Client: My target is a DUF4304 domain-containing protein from Herbaspirillum: MSTFGQKRTFDSPNRGLKMPSLPTRSSQLIGDVITLGPAPLLKSLGFRKKGHHFFRASKDATCHVRFQSSQWNSPDRSSFTLNLWTYLPALAIANGEVIIVEPAKQIFAHCGTRIGHLLPQQEDYWWQISDPSEVPQIADEVRSAVEKYAIPYLEKAVTLQGISELSGYFPGVGCFPTRSKANALRLLGREQEAVAVEHALEVQKKAGASGLGR

My starting binder is this nanobody: QVQLQESGGGLVQPGGSLRLSCAASGDTYYPARMGWYRQAPGHQRELVAVKYLFGSPIYTESVKGRFTISRDNARKMVYLQMNSLKPEDTAVYYCNALYNRRIDGPVERVNYWGQGTQVTVSS

In silico complex, binder last:
């Protein structure tokens, strides 16, 4: 089985020195989009960042926005999407998890989604940058999507009550993982509703296990 | 497959107005970008206006302030309102839809084009 361990355009210079890894064309274009569009908006809303991961801590939750590059990216393909989630210590405890204090390390969602499911078409959505001339327009696209869809989702998902109401605000959009909704309801003292959520989750697991293609 | 159908072209006097419409049909996602290109005899096809899903529209310089592009995403429609028309706006106008498709692999860009609609501005 032949390996494509190297991209066709990545031959090292013949200088006898090992070069550090340089940003790829796709990572540079995606970085330019982030810097021009959504990053200034997120900073103005109080987010800090590490790499392409933005986070904003509040009293009882942390909001997260992470730009995810496609695993299929190459010098000629610069595609990305956004992952959105909140981390709530109260839900970590309810889930039996170790509390993670540092926001940059809170990589497991208590309530999250990919941005495409929030958009009007409610399907996975990836931006693609064909060349540097598209950067300003795509940056504006991403900034507008973050402002109009991502931020309202996150602001709802920072409280137990907001998590419990989320599907009423974004029809067809739930919290992933779904058990967080049940635990939020239980922490609010709404046991019968939590049981109903858990029952629905068991029905979904049985339907998924019985033959959902992928 | 996606099909694009333009309408609204015709003959108009200088200073007049026309509104072009384009409908995308077929079993597919929302287009990432819809827009209008034009081609006059003896010239290459050129961009007129494009609109992505969320951001501001882009116009070529010669139509800024005179033309307005808009989209109805739910109906998969794009419109071009053309005001203060000039003889140099005479061309065949083509609807374009660009899709970013991801099925189980890389994002693929797929372009679809309409048949074109003639716009003629003359006395």
């Amino acid at each position: 089985m032949s390996t494509f361990g190297q991209k066709r355009t990545f031959d090292s210079p013949n200088r006898g020195l090992k070069m550090p890894s340089l940003p790829t064309r796709s990572s540079q274009l995606i970085g330019d989009v982030i810097t021009l569009g959504p990053a200034p908006l997120l900073k103005s809303l109080g987010f800090r960042k590490k790499g392409h991961h933005f986070f904003r801590a509040s009293k009882d939750a942390t909001c997260h926005v992470r730009f995810q590059s496609s695993q299929w990216n190459s010098p000629d393909r610069s595609s990305f999407t956004l992952n959105l989630w909140t981390y709530l210590p109260a839900l970590a405890i309810a889930n039996g998890e170790v509390i993670i204090v540092e926001p940059a390390k809170q990589i497991f969602a208590h309530c999250g989604t990919r941005i495409g499911h929030l958009l009007p078409q409610q399907e996975d959505y990836w931006w693609q940058i064909s060349d540097p001339s598209e950067v300003p327009q795509i940056a504006d696209e991403v900034r507008s999507a973050v402002e109009k869809y991502a931020i309202p989702y996150l602001e709802k998902a920072v409280t137990l009550q907001g998590i419990s109401e989320l599907s009423g605000y974004f029809p067809g959009v739930g919290c992933f993982p779904t058990r967080s909704k049940a635990n939020a309801l239980r922490l609010l003292g709404r046991e019968q509703e939590a049981v109903a959520v858990e029952h629905a989750l068991e029905v979904q697991k049985k339907a998924g296990a019985s033959g959902l293609g992928r | 497959q996606v099909q694009l159908q333009e309408s609204g072209g015709g003959l108009v006097q200088p200073g007049g107005s026309l509104r072009l419409s384009c409908a995308a049909s077929g079993d597919t996602y929302y287009p990432a970008r819809m827009g209008w290109y034009r081609q006059a005899p003896g010239h290459q096809r050129e961009l007129v206006a494009v609109k992505y899903l969320f951001g501001s529209p882009i116009y070529t310089e010669s139509v800024k302030g005179r033309f307005t592009i808009s989209r109805d995403n739910a109906r998969k429609m794009v419109y071009l309102q053309m005001n203060s028309l000039k003889p140099e706006d005479t061309a065949v106008y083509y609807c374009n839809a660009l899709y970013n498709r991801r099925i189980d692999g890389p994002v693929e860009r797929v372009n679809y084009w309409g048949q074109g609609t003639q716009v003629t501005v003359s006395s």

Where does it sit?

Consultant: Numbering each chain sequentially, without an antibody scheme, CDR2 lies against the target's L119, Y125 and the helix carrying E141. CDR3 reaches across the target's W72, R77, W126 and Q128, while CDR1 meets its Q121 and E123. All structures, and all gains or losses in binding, are computed rather than measured.

Client: The first round combines Y29R/R102N. Binder Y29 rests against target E123, while R102 lies on target W126 and pairs with D124, near the like-charged R114. Would this make a poorer binder?

Consultant: Yes, it is predicted to be poorer than the reference, our best design so far. No reliable pose emerges, and neither mutation can be blamed individually.

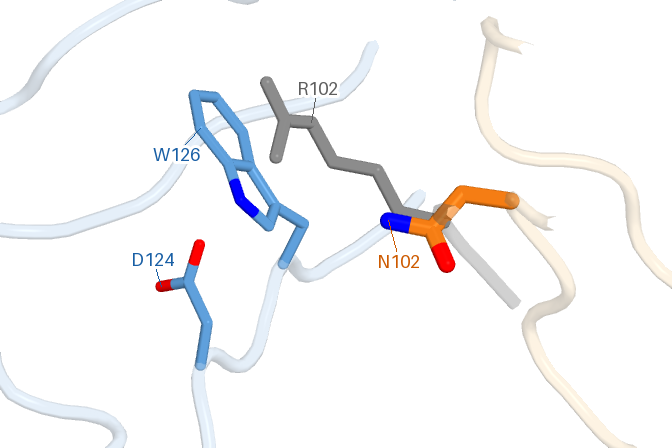
R102N beside target D124 and W126, with the old side chain gray, the new one orange and target residues blue. These views use one predicted model apiece and draw its polar contacts as dashes; a bond that most other predictions lack is treated as absent in the text.

Client: Binder F54 nestles among target L119, E141, A145 and Y149. Tighter or looser after F54L?

Consultant: Looser, by prediction, with no dependable pose. Leucine probably fills this largely hydrophobic pocket less fully than the ring.

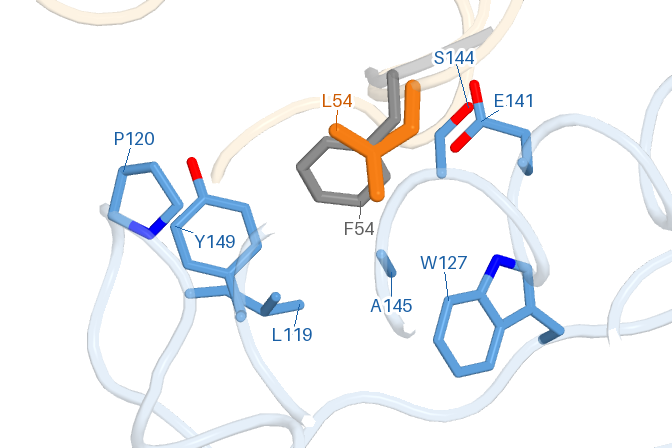
F54L laid onto the earlier pose, among target L119, W127, E141, A145 and Y149.

Client: Binder A32 only grazes target Y125. Is A32S enhancing, neutral or detrimental?

Consultant: Detrimental to predicted affinity. The placement is uncertain, and such a marginal contact does not explain the loss.

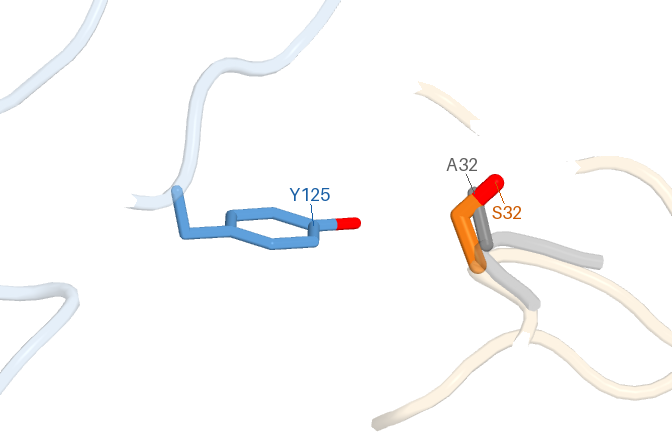
A32S beside target Y125.

Client: R102G removes the side chain touching target D124 and W126. Does binding improve?

Consultant: No, computed binding declines, leaving no clear pose. Glycine presumably gives up the salt bridge and packing with nothing in return, and may loosen the loop.

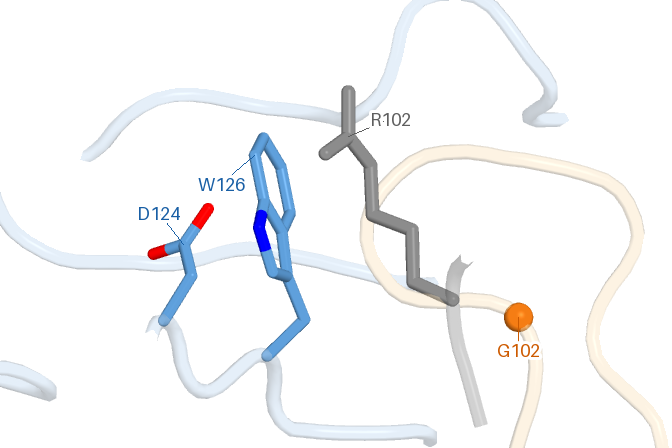
R102G beside target D124 and W126.

Client: The backbone of binder G55 hydrogen-bonds to target E141. Where does G55N stand?

Consultant: Behind the reference in predicted binding. Its pose is unresolved, but this close approach to the helix may need glycine's small size or backbone freedom.

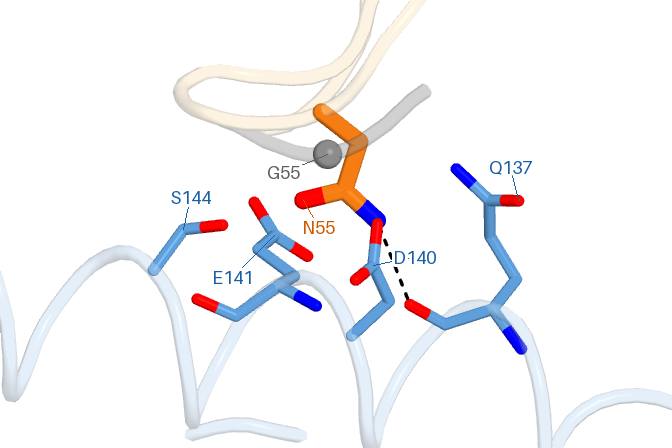
G55N near target Q137, D140, E141 and S144.

Client: Binder L53 leans on target Y125, its backbone bonded to E141. Would L53K weaken binding?

Consultant: Yes, that is the prediction, though without a trustworthy pose. A charged lysine may be a poor substitute for leucine's nonpolar surface against the ring.

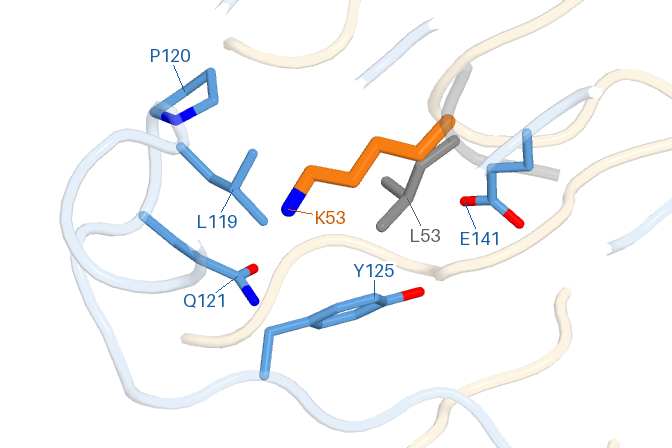
L53K near target L119, Y125 and E141.

Client: R102Y puts a ring where arginine meets target D124 and W126. Tighter or looser?

Consultant: Looser in the model, with no settled placement. Any aromatic stacking apparently fails to replace what arginine supplies.

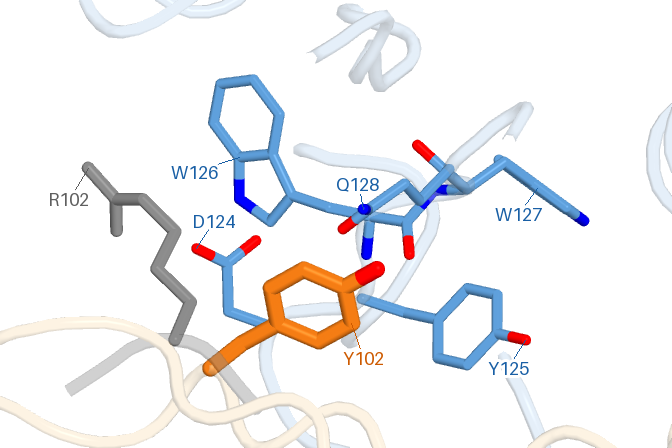
R102Y laid onto the earlier pose, near target D124, Y125 and W126.

Client: Binder N100 lightly brushes the target from Y125 to Q128. How would you classify N100I?

Consultant: As detrimental to computed binding. The pose is unclear, but a branched, nonpolar side chain may suit this stretch less than an amide capable of hydrogen bonding.

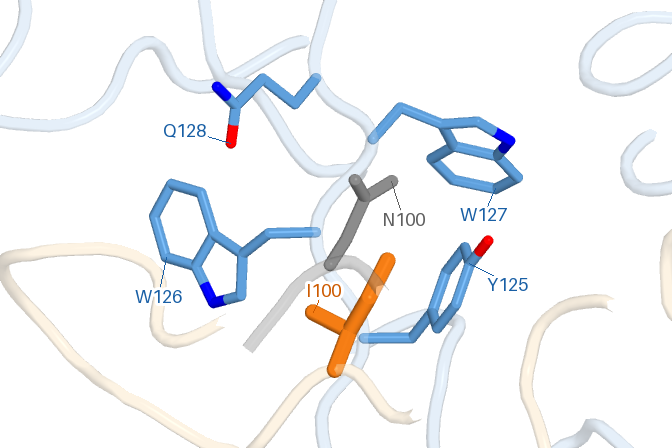
N100I beside target Y125, W126, W127 and Q128.

Client: Take R33M/R109T. Binder R33 skims target E134, while R109 forms a salt bridge with it, hydrogen-bonds to S130 and touches Q128. Is binding improved?

Consultant: No, it is predicted to decline, and no convincing complex forms. Losing positive charge near E134 is a plausible cause, though the two effects cannot be separated.

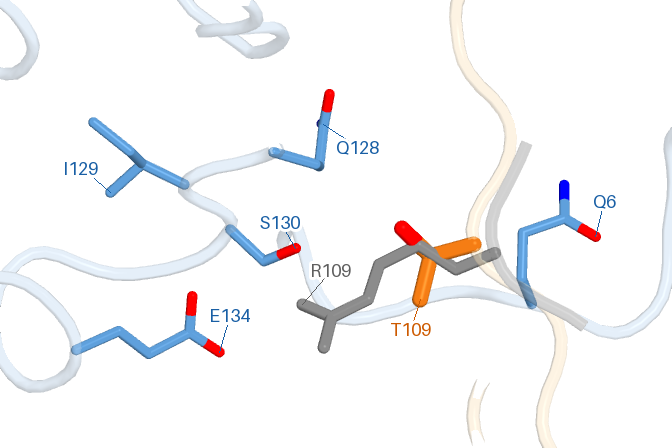
R109T near target Q128, S130 and E134.

Client: Where does Y29G stand, given that it removes the ring against target E123?

Consultant: Level with the reference in predicted binding, so it is not kept. G29 hardly reaches target Q121 and E123, suggesting the ring contributes little.

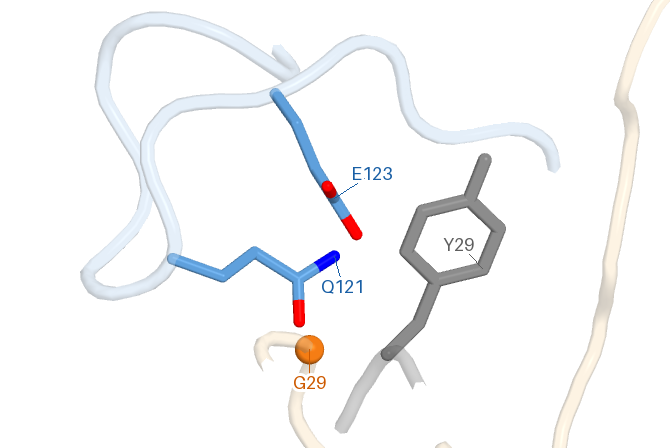
Y29G beside target Q121 and E123.

Client: Suppose R102Y/R109Q replaced the arginines paired with target D124 and E134. A poorer binder?

Consultant: Yes, a poorer one is expected, with no reliable pose. R102Y already loses alone, so this says little about R109Q.

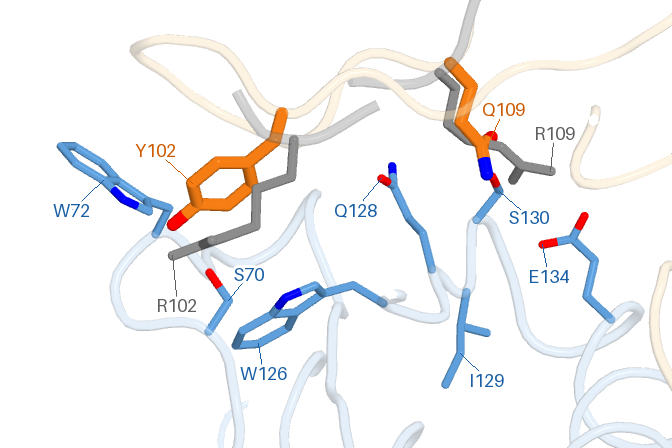
R102Y/R109Q laid onto the earlier pose, near target W126, Q128, S130 and E134.

Client: Tighter or looser with R102F, at that same contact with target D124 and W126?

Consultant: Looser, the prediction says, and the placement is doubtful. As with tyrosine, a ring seems ill suited to a spot beside an aspartate.

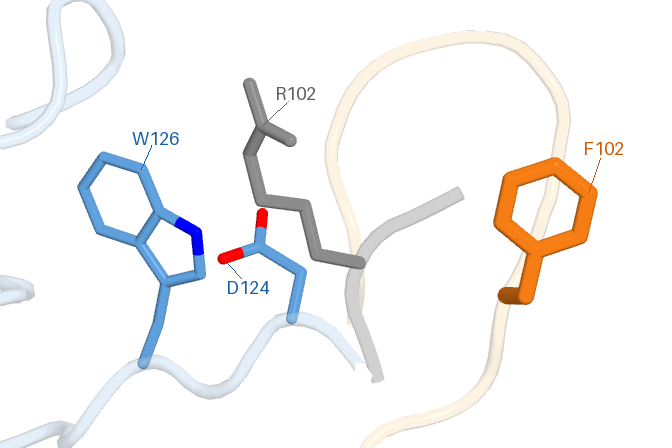
R102F laid onto the earlier pose, beside target D124 and W126.

Client: How would you classify R102N/P106R? Binder R102 meets target D124 and W126, and P106 rests on target W72 and R77.

Consultant: Strongly enhancing by prediction, and it becomes the reference. N102 both hydrogen-bonds to and lies against W126. R106 keeps the W72 contact despite the nearby positive R77, and binder G105 gains a backbone hydrogen bond to target S70. Replacing proline may let CDR3 settle differently, making the D124 salt bridge dispensable. R102N lost when paired with Y29R, but neither of this round's mutations appears alone, so the credit belongs to the pair.

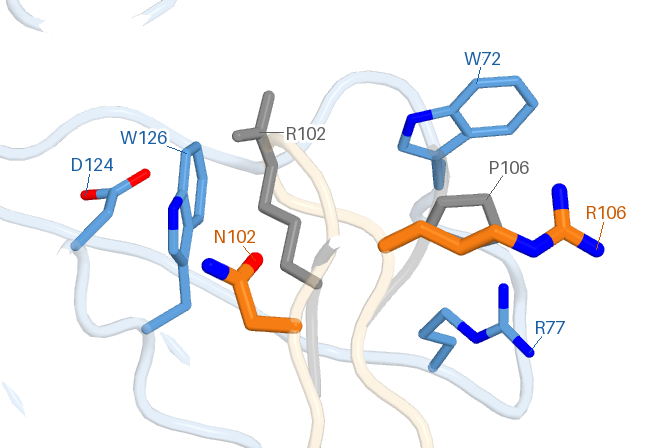
R102N/P106R with target W72, R77, D124 and W126.

Client: On that background, does A32R improve binding? The alanine has only a faint contact with target Y125.

Consultant: Yes, predicted binding improves, and it is carried forward. R32 forms a salt bridge with target E141, which loses its bonds to the binder backbone at L53 and F54. Binder F54 gains contact with target Y125 while leaving P120, G55 bonds to target S144, and N100 to the backbone of target W126. Arginine probably offers reach and charge that serine lacks.

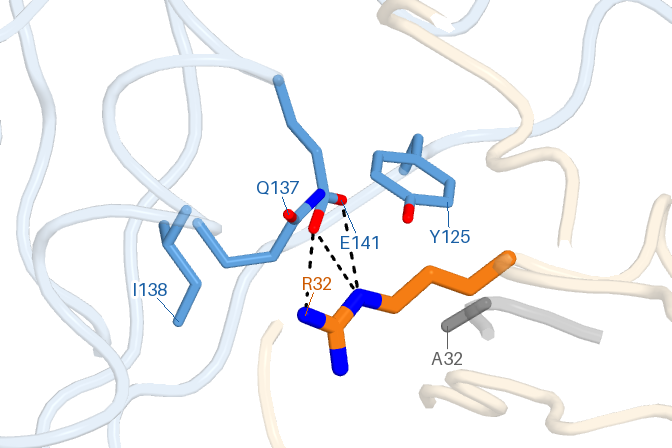
A32R among target Y125, Q137, I138 and E141.

Client: Binder Y30 lies against target P120 and Q121, with a backbone bond to Q121. Where does Y30L stand?

Consultant: Ahead of the reference in modelled binding, so it is kept. L30 contacts target L119 and Q121, perhaps extending the hydrophobic cluster that binder L53 and F54 form around L119.

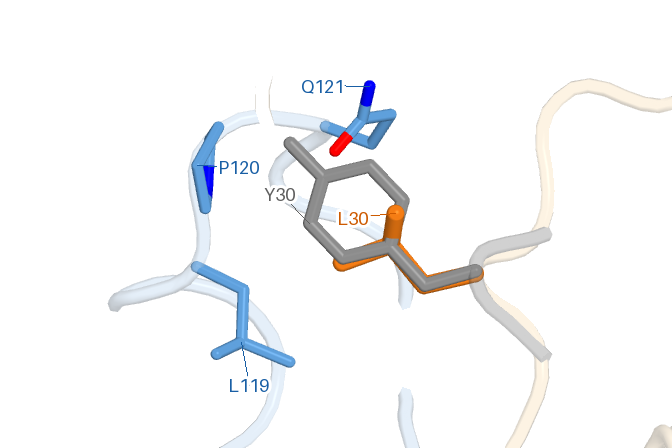
Y30L beside target L119, P120 and Q121.

Client: Binder G55 now bonds to target S144, while R109 bonds to the backbone of target Q128 and pairs with E134. Would G55K/R109Q make a poorer binder?

Consultant: Yes, far poorer by prediction. K55 gains a salt bridge to target D140 and a hydrogen bond to Q137, but Q109 scarcely reaches target Q128 and S130, and binder L30 and L53 both lose target L119. The new polar contacts apparently cannot repay those losses. Either mutation, or both, could be responsible.

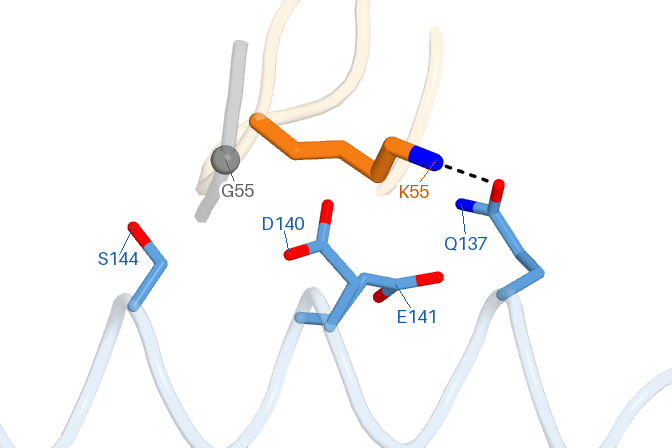
G55K near target Q137, D140, E141 and S144.

Client: Binder F54 now sits among target L119, Y125, W127, E141, A145 and Y149. Tighter or looser after F54Y?

Consultant: Much looser, as computed. Y54 keeps the same neighbours, while binder L30 loses target L119. The contacts hardly explain so large a drop, but burying a hydroxyl here may be costly.

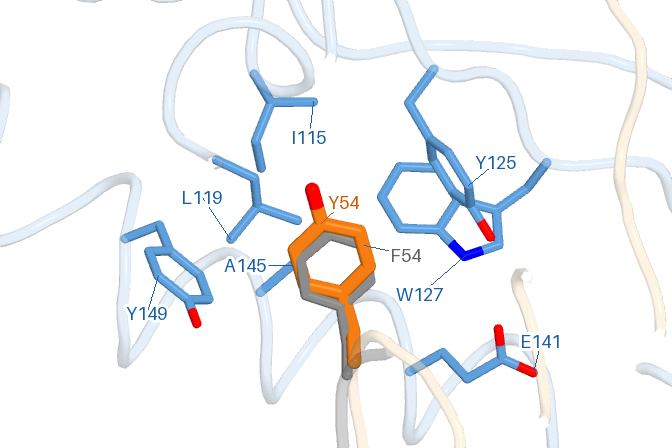
F54Y among target L119, Y125, W127, E141, A145 and Y149.

Client: Which design comes out best overall?

Consultant: Y30L/A32R/R102N/P106R, predicted to bind far better than the start, with a confidently modelled interface: QVQLQESGGGLVQPGGSLRLSCAASGDTYLPRRMGWYRQAPGHQRELVAVKYLFGSPIYTESVKGRFTISRDNARKMVYLQMNSLKPEDTAVYYCNALYNRNIDGRVERVNYWGQGTQVTVSS

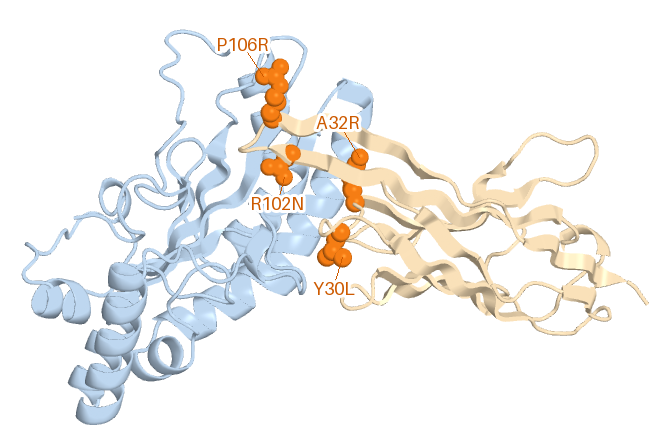
The whole final complex, with the target pale blue, the binder pale orange and side chains that differ from the start as orange spheres.

Client: So what does this target want from a binder?

Consultant: The predictions favor a hydrophobic centre, with phenylalanine at binder position 54 and leucines at 30 and 53 gathered around target L119. Around it, they favor arginines at 32 and 109, facing target E141 and E134, and glycine at 55 against the helix. In CDR3 they favor asparagines at 100 and 102, bonding to the target backbone at W126 and D124 in the best design. N102 is supported only together with R106, which lies on target W72, while binder V107 covers target W126 and Q128.

They argue against leucine or tyrosine at 54, lysine at 53, serine at 32, isoleucine at 100, glycine or aromatic rings at 102 and, probably, added bulk at 55. Replacing R109 looks risky, though that evidence comes only from paired mutations. The ring at 29 appears dispensable, at least in the starting design.